The target is the signaling pathway modulator ZraP from Halomonas beimenensis, possibly only one domain of it. The binder is a 68-residue minibinder built from three helices. Everything said here about structure or binding is calculated; nothing has been measured at the bench.

Target sequence: MGPGMMGGYGPGPEYGFWSLLNDDQREQARTLMQDFRDDQYERGGEMMALQRQLMALIHAEGDIDTDAVADTQARLAELQRQIWQEHRRLHRSLFELLDEEQRRRLSPQAEE

Starting binder sequence: MLSPRERKIEEMLRILREFMRFFGYSPHFAQDLIPIYRDMFEDADDEELEEQYEELREQYRRFFGDEF

The two are predicted to dock like this:
């Protein structure tokens, strides 16, 4: 049982989200999806760099620099929040492409 | 059993799942996005699909091949 957005089983539409879009909306969705992908790739690189920095701090010889560890962990937490926020923003932007009729066809069983 | 084009799309979706797994997205959010990506790739013409495939392969190689 998938979400109604995927054209799941039951009385929902035969088509998923992409099939509802007209040509202009598909062009906009492609741009949104590509921008999201590029942003996530950049965030992934930033996350890996911070994770490597954290491991270097923890494995350094001598006493652990606890202030630097805490700072790096805070930066990782903020980056992860940004990643999730960008994901939610994509879902909102894709939904906002749809007019009211398309929205009804996409989620006829969804509550408000 | 899958055509060369279909195999390419499946590889692209596999790469996207690996990125989603790395970012810790919930399975619910992944369930929403993967079918949209599939339909988008299936709708692309061969030239556009090849360009996106090459880009994803390069991103995967750089990201998971220790380029970061």
């Amino acid at each position: 049982m998938g979400p109604g957005m995927m054209g799941g089983y039951g009385p929902g539409p035969e088509y998923g989200f992409w099939s509802l879009l007209n040509d202009d909306q598909r062009e906009q969705a492609r741009t949104l999806m590509q921008d999201f992908r590029d942003d996530q790739y950049e965030r992934g690189g930033e996350m890996m760099a911070l994770q490597r920095q954290l491991m270097a701090l923890i494995h350094a010889e001598g006493d652990i620099d606890t202030d630097a560890v805490a700072d790096t962990q805070a930066r990782l937490a903020e980056l992860q929040r940004q990643i999730w926020q960008e994901h939610r923003r994509l879902h909102r932007s894709l939904f906002e492409l749809l007019d009211e009729e398309q929205r009804r066809r996409l989620s006829p069983q969804a509550e408000e | 059993m899958l055509s060369p084009r279909e195999r390419k799309i499946e590889e692209m979706l596999r790469i996207l799942r690996e990125f989603m797994r790395f970012f810790g997205y919930s399975p619910h959010f992944a369930q929403d996005l993967i079918p949209i990506y599939r339909d988008m790739f299936e709708d692309a013409d061969d030239e556009e699909l090849e360009e996106q495939y090459e880009e994803l392969r390069e991103q995967y190689r750089r990201f998971f091949g220790d380029e970061f």

The site lies on the target's helices and mixes three kinds of surface. Greasy and aromatic side chains (F17, W18, M33, F36, M47, M48, I83, L90, L94, F95) make up much of it. Arginines R26, R30, R37 and R43 add positive charge, while Q40, Y41, H87 and H91 offer polar or aromatic contacts. The binder's helix 1 faces Q40, Y41, G44, M47 and I83. Its helix 2 runs past W18, M33 and H91, and its helix 3 covers R37, Y41 and G44. Each step below changes the best design so far, called the baseline.

## Step 1: F23→E

The binder's F23, on helix 1, packs against the target's Q40, G44 and I83. This substitution trades its aromatic ring for a negatively charged side chain. Should the binder carry F23→E, its affinity for the target is predicted to fall. The model finds no pose it trusts, so there are no new contacts to read. A likely reason is that a charge sits poorly beside nonpolar I83. The baseline stays as it was.

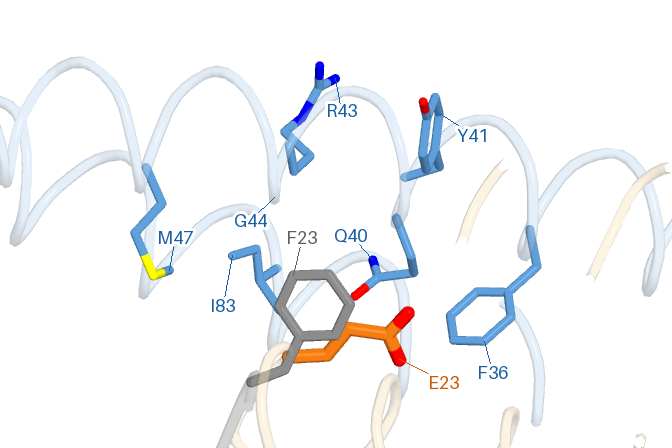
F23→E near the target's Q40, G44 and I83, placed on the earlier design's pose, with the old side chain in gray, the new one in orange and the target's residues in blue. Dashes in these pictures mark polar contacts in a single prediction; a bond that most other predictions lack is treated as absent in the text.

## Step 2: Q59→I

Q59 sits on the binder's helix 3 and packs on the target's Y41. Isoleucine replaces its polar side chain with a purely greasy one. Swap in Q59→I and the binder ends up, by prediction, a weaker binder. Again the model settles on no reliable pose. Isoleucine can't hydrogen bond through its side chain, which may matter here, but the contacts don't explain the result. The baseline is unchanged.

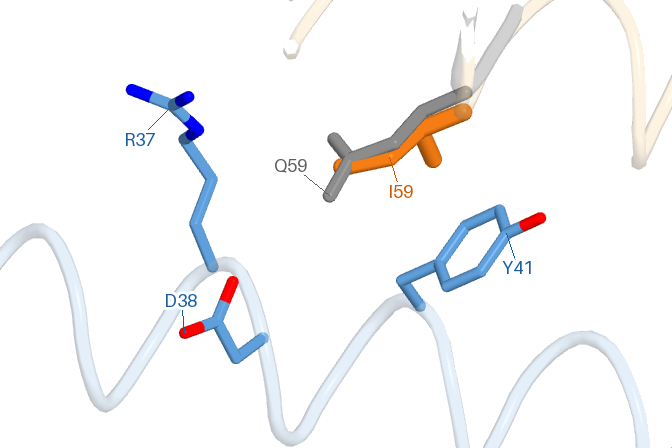
Q59→I beside the target's R37, D38 and Y41, placed on the earlier design's pose.

## Step 3: D39→G

On helix 2, the binder's D39 packs against the target's W18. Glycine removes the acidic side chain altogether. So here's the deal with the D39→G variant: it is predicted to bind the target better. The backbone of G39 now hydrogen bonds to W18, and the binder's L33 gains a contact with the target's F36. In exchange, the binder's D43 loses its salt bridge with R30. Perhaps the acid was a poor neighbor for the largely nonpolar W18. D39→G joins the baseline.

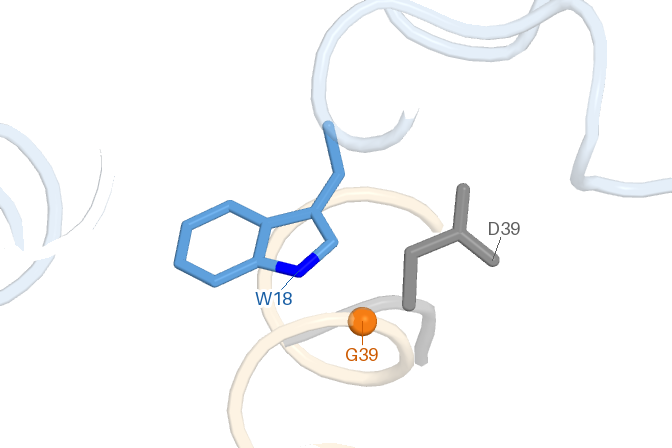
D39→G at the target's W18.

## Step 4: F63→N

F63, on the binder's helix 3, packs on the target's Y41, G44, G45 and M48. Asparagine is smaller and polar. The binder bearing F63→N is expected to engage the target less tightly than the baseline does. N63 still packs on Y41, and its side chain hydrogen bonds to the backbone of G45, but contact with G44 and M48 is gone. The new hydrogen bond probably doesn't repay the lost greasy contact. The substitution is dropped.

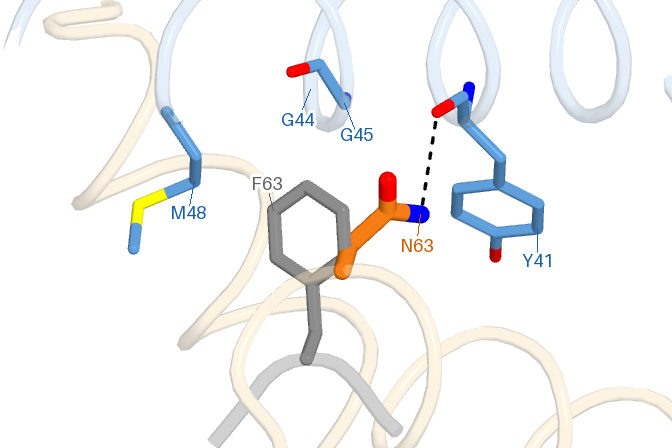
F63→N near the target's Y41, G44, G45 and M48.

## Step 5: Y25→T/Q52→E

Two positions change together. Y25, in the binder's loop between helices 1 and 2, hydrogen bonds to the target's Q40 and packs on I83 and W84. Q52, on helix 3, makes only slight contact with Q34. Comment attached to Y25→T/Q52→E: it seems to help binding, as far as the model can tell. T25 now packs on and hydrogen bonds to H87, while E52 forms a salt bridge with R37. Placing a negative charge by an arginine makes sense, though the pair can't be credited separately. Both changes enter the baseline.

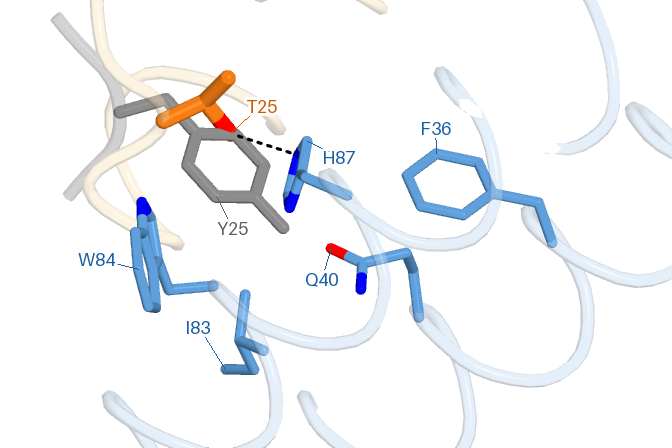
Y25→T among the target's Q40, I83, W84 and H87.

## Step 6: I36→A/L56→A

Here two greasy side chains shrink to alanine. The binder's I36, on helix 2, packs on the target's F17, W18 and M33; its L56, on helix 3, packs on R37. Should the binder carry I36→A/L56→A, its affinity for the target is predicted to fall. A36 keeps only F17, and A56 has just faint contact with R37 and Y41. Some neighbors gain contacts, but F29 loses H87. The smaller side chains probably bury less nonpolar surface, though which loss matters more is unknown. The baseline stands.

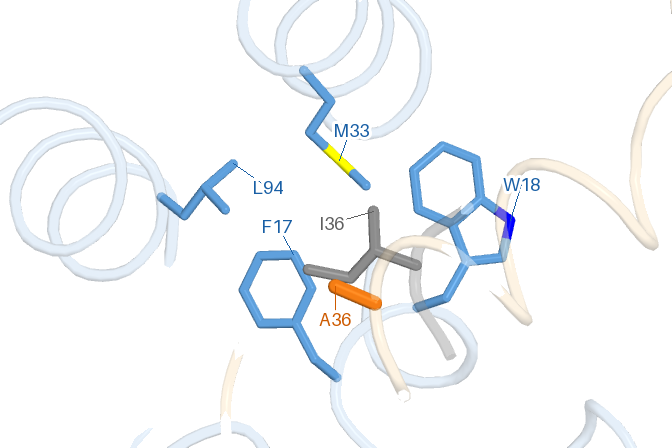
I36→A near the target's F17, W18 and M33.

## Step 7: L16→K/D32→F

L16, on the binder's helix 1, has no steady contact with the target. D32, on helix 2, hydrogen bonds to H91 and to the backbone of G4, M5 and M6, and packs on G4, M6 and H91. Lysine replaces the first and phenylalanine the second. Swap in L16→K/D32→F and the binder ends up a stronger binder in the model's estimate. F32 now packs on F17, H91, L94 and F95, while K16 only grazes R37 and Y41. An aromatic ring suits that greasy cluster, so F32 is the likelier contributor, but the two were not tested apart. Both are carried forward.

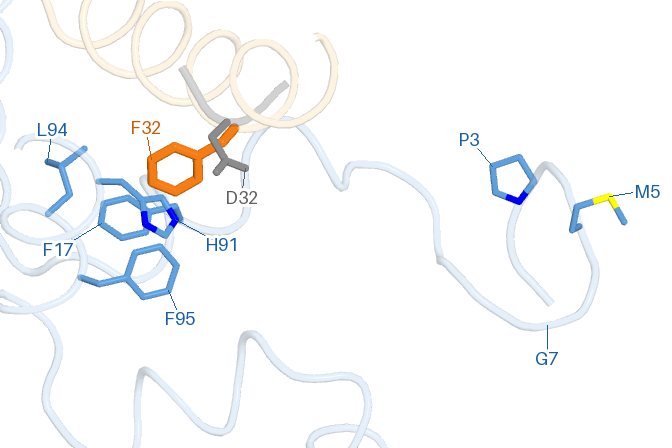
D32→F among the target's F17, H91, L94 and F95.

## Step 8: Y37→K/D43→N

Both residues sit on the binder's helix 2. Y37 packs on the target's M33. D43 packs on and hydrogen bonds to W18, and forms a salt bridge with R26. So here's the deal with the Y37→K/D43→N variant: it is predicted to bind the target far worse. No trustworthy pose emerges. Asparagine has no charge to pair with R26, and lysine puts a positive charge near greasy M33; either could be to blame. The baseline is kept.

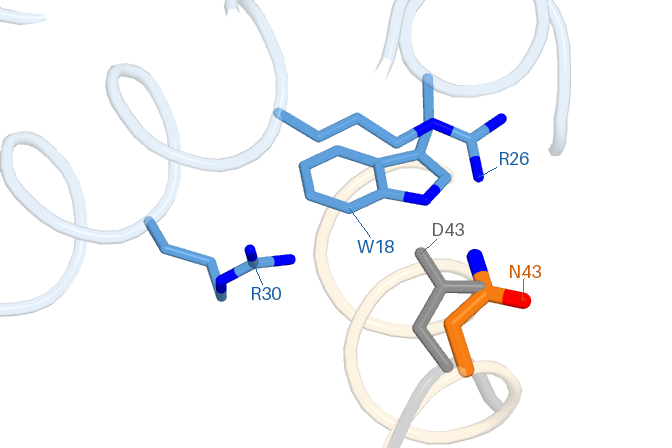
D43→N near the target's W18, R26 and R30, placed on the earlier design's pose.

## Step 9: Y37→P

Y37 changes alone this time, again starting from its packing on the target's M33. Proline is a rigid residue with no aromatic ring. The binder bearing Y37→P is expected to engage the target far less tightly than the baseline does. The model again offers no pose to rely on. Proline tends to disrupt helices, so the damage may reach beyond the lost ring. Y37 stays.

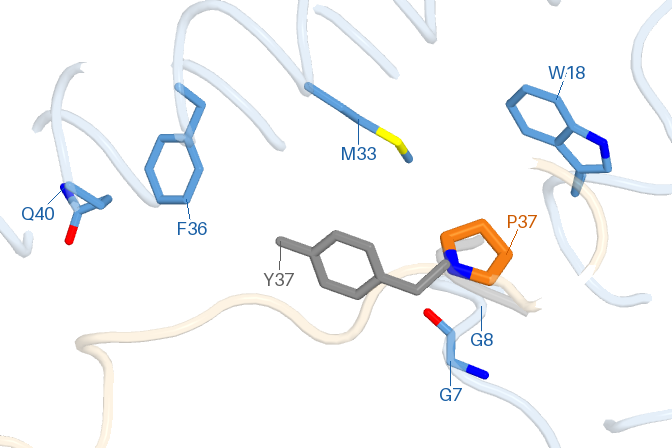
Y37→P near the target's W18, M33 and F36.

## Step 10: F22→L/F23→L/F63→V

Three phenylalanines become smaller greasy residues. On the binder's helix 1, F22 packs on the target's M47, and F23 on Q40, G44, M47 and I83. On helix 3, F63 packs on Y41, G44 and M48. Comment attached to F22→L/F23→L/F63→V: the set seems to help binding, in the model's view. L22 now reaches G44, M47 and M48. L23 packs on Q40, R43 and I83, with a backbone hydrogen bond to Q80, and V63 packs on G44 and G45. T25 loses its hydrogen bond to H87. Smaller nonpolar side chains may simply fit this surface better, but no single change can claim the gain. All three join the baseline.

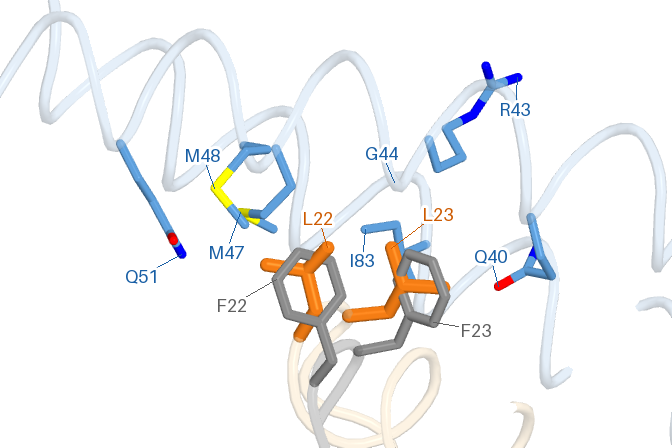
F22→L and F23→L near the target's Q40, G44, M47, M48 and I83.

## Step 11: E11→R/E52→D/E54→Q

The binder's E11, on helix 1, and E54, on helix 3, have no steady contact with the target. E52, also on helix 3, packs on R37 and forms a salt bridge with it. Should the binder carry E11→R/E52→D/E54→Q, its affinity for the target is predicted to hold steady. D52 barely meets R37, and the salt bridge disappears, while T25 regains its hydrogen bond to H87. That gain may offset the loss. With no clear advantage, the baseline remains.

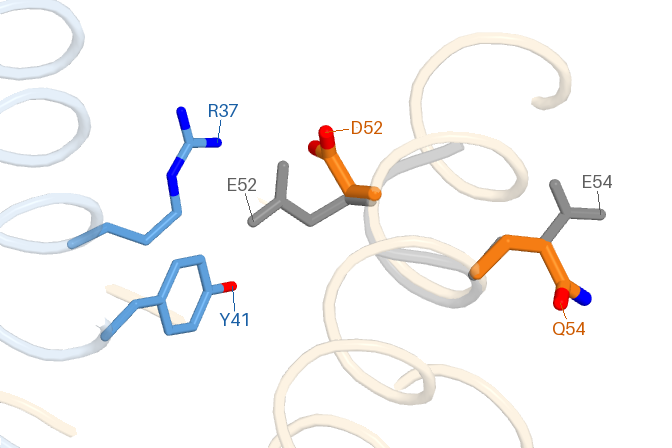
E52→D and E54→Q near the target's R37 and Y41.

## Step 12: E52→F/L56→F

Two helix 3 positions both become phenylalanine. The binder's E52 packs on and salt bridges with the target's R37, and L56 packs on Y41. Swap in E52→F/L56→F and the binder ends up a far weaker binder, according to the prediction. F52 scarcely meets Q34, and F56 scarcely meets Y41. E55 picks up a salt bridge with R37, but V63 loses G45. The larger rings may fit poorly here, though these contact changes alone don't account for so large a drop. The baseline holds.

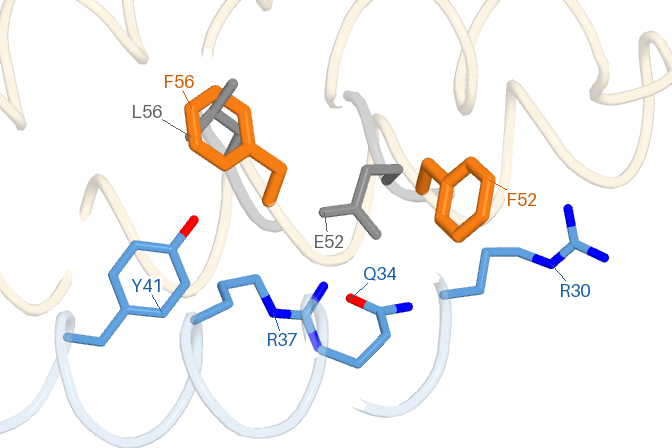
E52→F and L56→F near the target's Q34, R37 and Y41.

## Step 13: L33→I

The binder's L33, on helix 2, packs on the target's F36. Isoleucine is equally greasy, just branched differently. So here's the deal with the L33→I variant: it is predicted to bind the target about the same. I33 packs on M33 instead, and F29 gains F36 but loses H91. One nonpolar contact probably stands in for another. The baseline keeps L33.

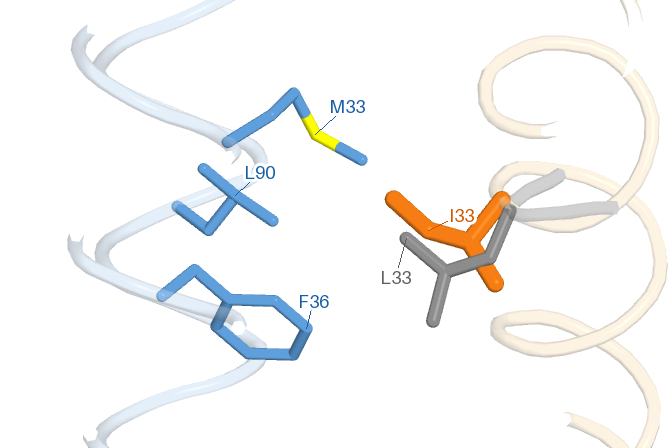
L33→I near the target's M33, F36 and L90.

## Step 14: L23→E/V63→I

The binder's L23 packs on the target's Q40, R43 and I83, and its backbone hydrogen bonds to Q80. V63, on helix 3, packs on G44 and G45. The binder bearing L23→E/V63→I is expected to engage the target less tightly than the baseline does. E23 hydrogen bonds to Q40 and keeps the Q80 bond, but loses R43. I63 actually adds Y41 and M48. The charge beside I83 is the likelier problem, as F23→E also fared worse, though the pair is not separated here. Neither change is kept.

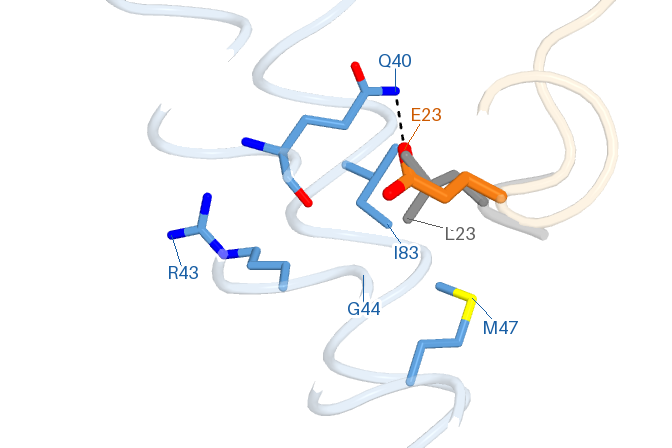
L23→E near the target's Q40, R43 and I83.

## Step 15: T25→Q/M40→Q/E52→D

In the binder, T25 packs on the target's H87, M40 on W18, R30 and M33, and E52 on R37, with a salt bridge. All three change at once. Comment attached to T25→Q/M40→Q/E52→D: the set seems to hurt binding badly, by the model's reckoning. Q25 still meets H87, Q40 loses R30, and D52 hardly meets R37. Polar glutamine may suit the greasy W18 and M33 less well than methionine, but the contacts lost look small for such a large effect. The baseline is unchanged.

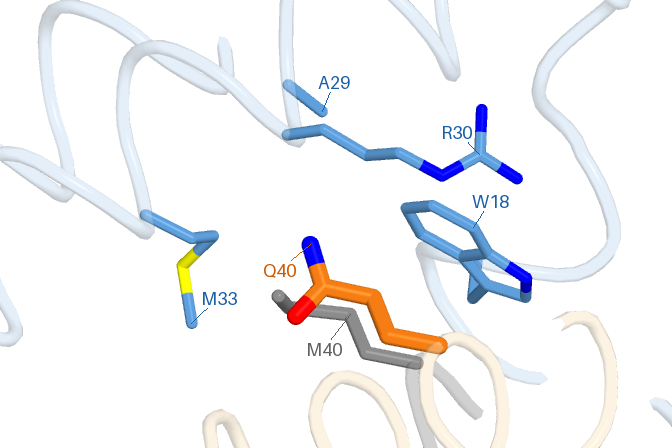
M40→Q near the target's W18, R30 and M33.

## Step 16: F29→L/G39→D/E52→D

The binder's F29, on helix 2, packs on the target's H87 and H91. The backbone of G39 hydrogen bonds to W18, and E52 packs on and salt bridges with R37. Should the binder carry F29→L/G39→D/E52→D, its affinity for the target is predicted to fall. L29 keeps both histidines and D52 keeps its salt bridge, but D39 packs on W18 without the backbone hydrogen bond. Restoring the acid at 39 may be the cause, in line with step 3, though three changes came together. The baseline stays.

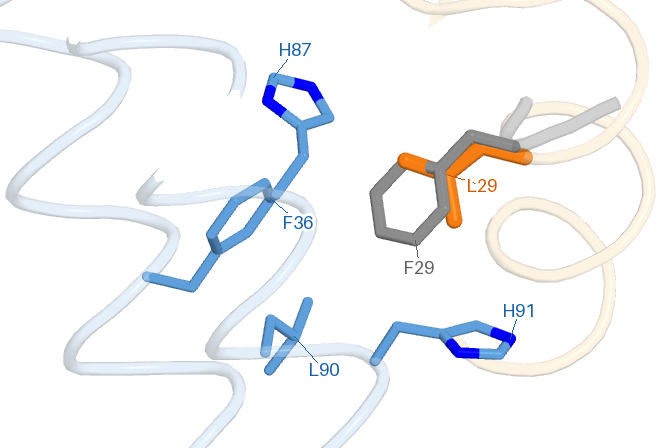
F29→L near the target's F36, H87, L90 and H91.

## The final design

The best design overall is the one reached at step 10, predicted to bind far more strongly than the starting binder.

Final binder sequence: MLSPRERKIEEMLRIKREFMRLLGTSPHFAQFLIPIYRGMFEDADDEELEEEYEELREQYRRVFGDEF

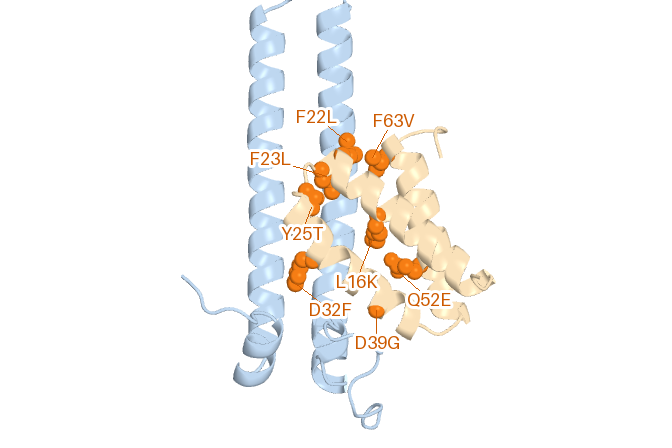
The whole final complex, with the target in pale blue, the binder in pale orange and the side chains that differ from the start as orange spheres.

## What this target wants

The predictions favor a greasy binder face with a few well-placed acids. On helix 1, positions 22 and 23 favor nonpolar side chains, with leucines in the best design. Glutamate at 23 fared worse both times, once alone and once in a pair. In the loop, threonine at 25 sits well by H87, though it arrived alongside E52.

Helix 2 carries much of the interface. Position 32 appears to favor an aromatic residue against F17, H91, L94 and F95. Position 33 accepts leucine or isoleucine. Y37 looks important, since both variants there did far worse, and proline did so alone. Glycine at 39 is favored over aspartate beside W18. Keeping I36, M40 and the acid D43 near R26 also looks wise, but their replacements were tested only in combinations.

On helix 3, Q59 is favored over isoleucine against Y41, and position 63 favors a nonpolar side chain over asparagine. Leucine at 56 looks safer than alanine or phenylalanine, again on combined evidence. An acid at 52 can pair with R37, yet one set that lost this salt bridge held steady, so it is probably helpful rather than essential.

Above all, the predictions advise against charge beside I83, proline within helix 2, and giving up greasy contact for a lone hydrogen bond.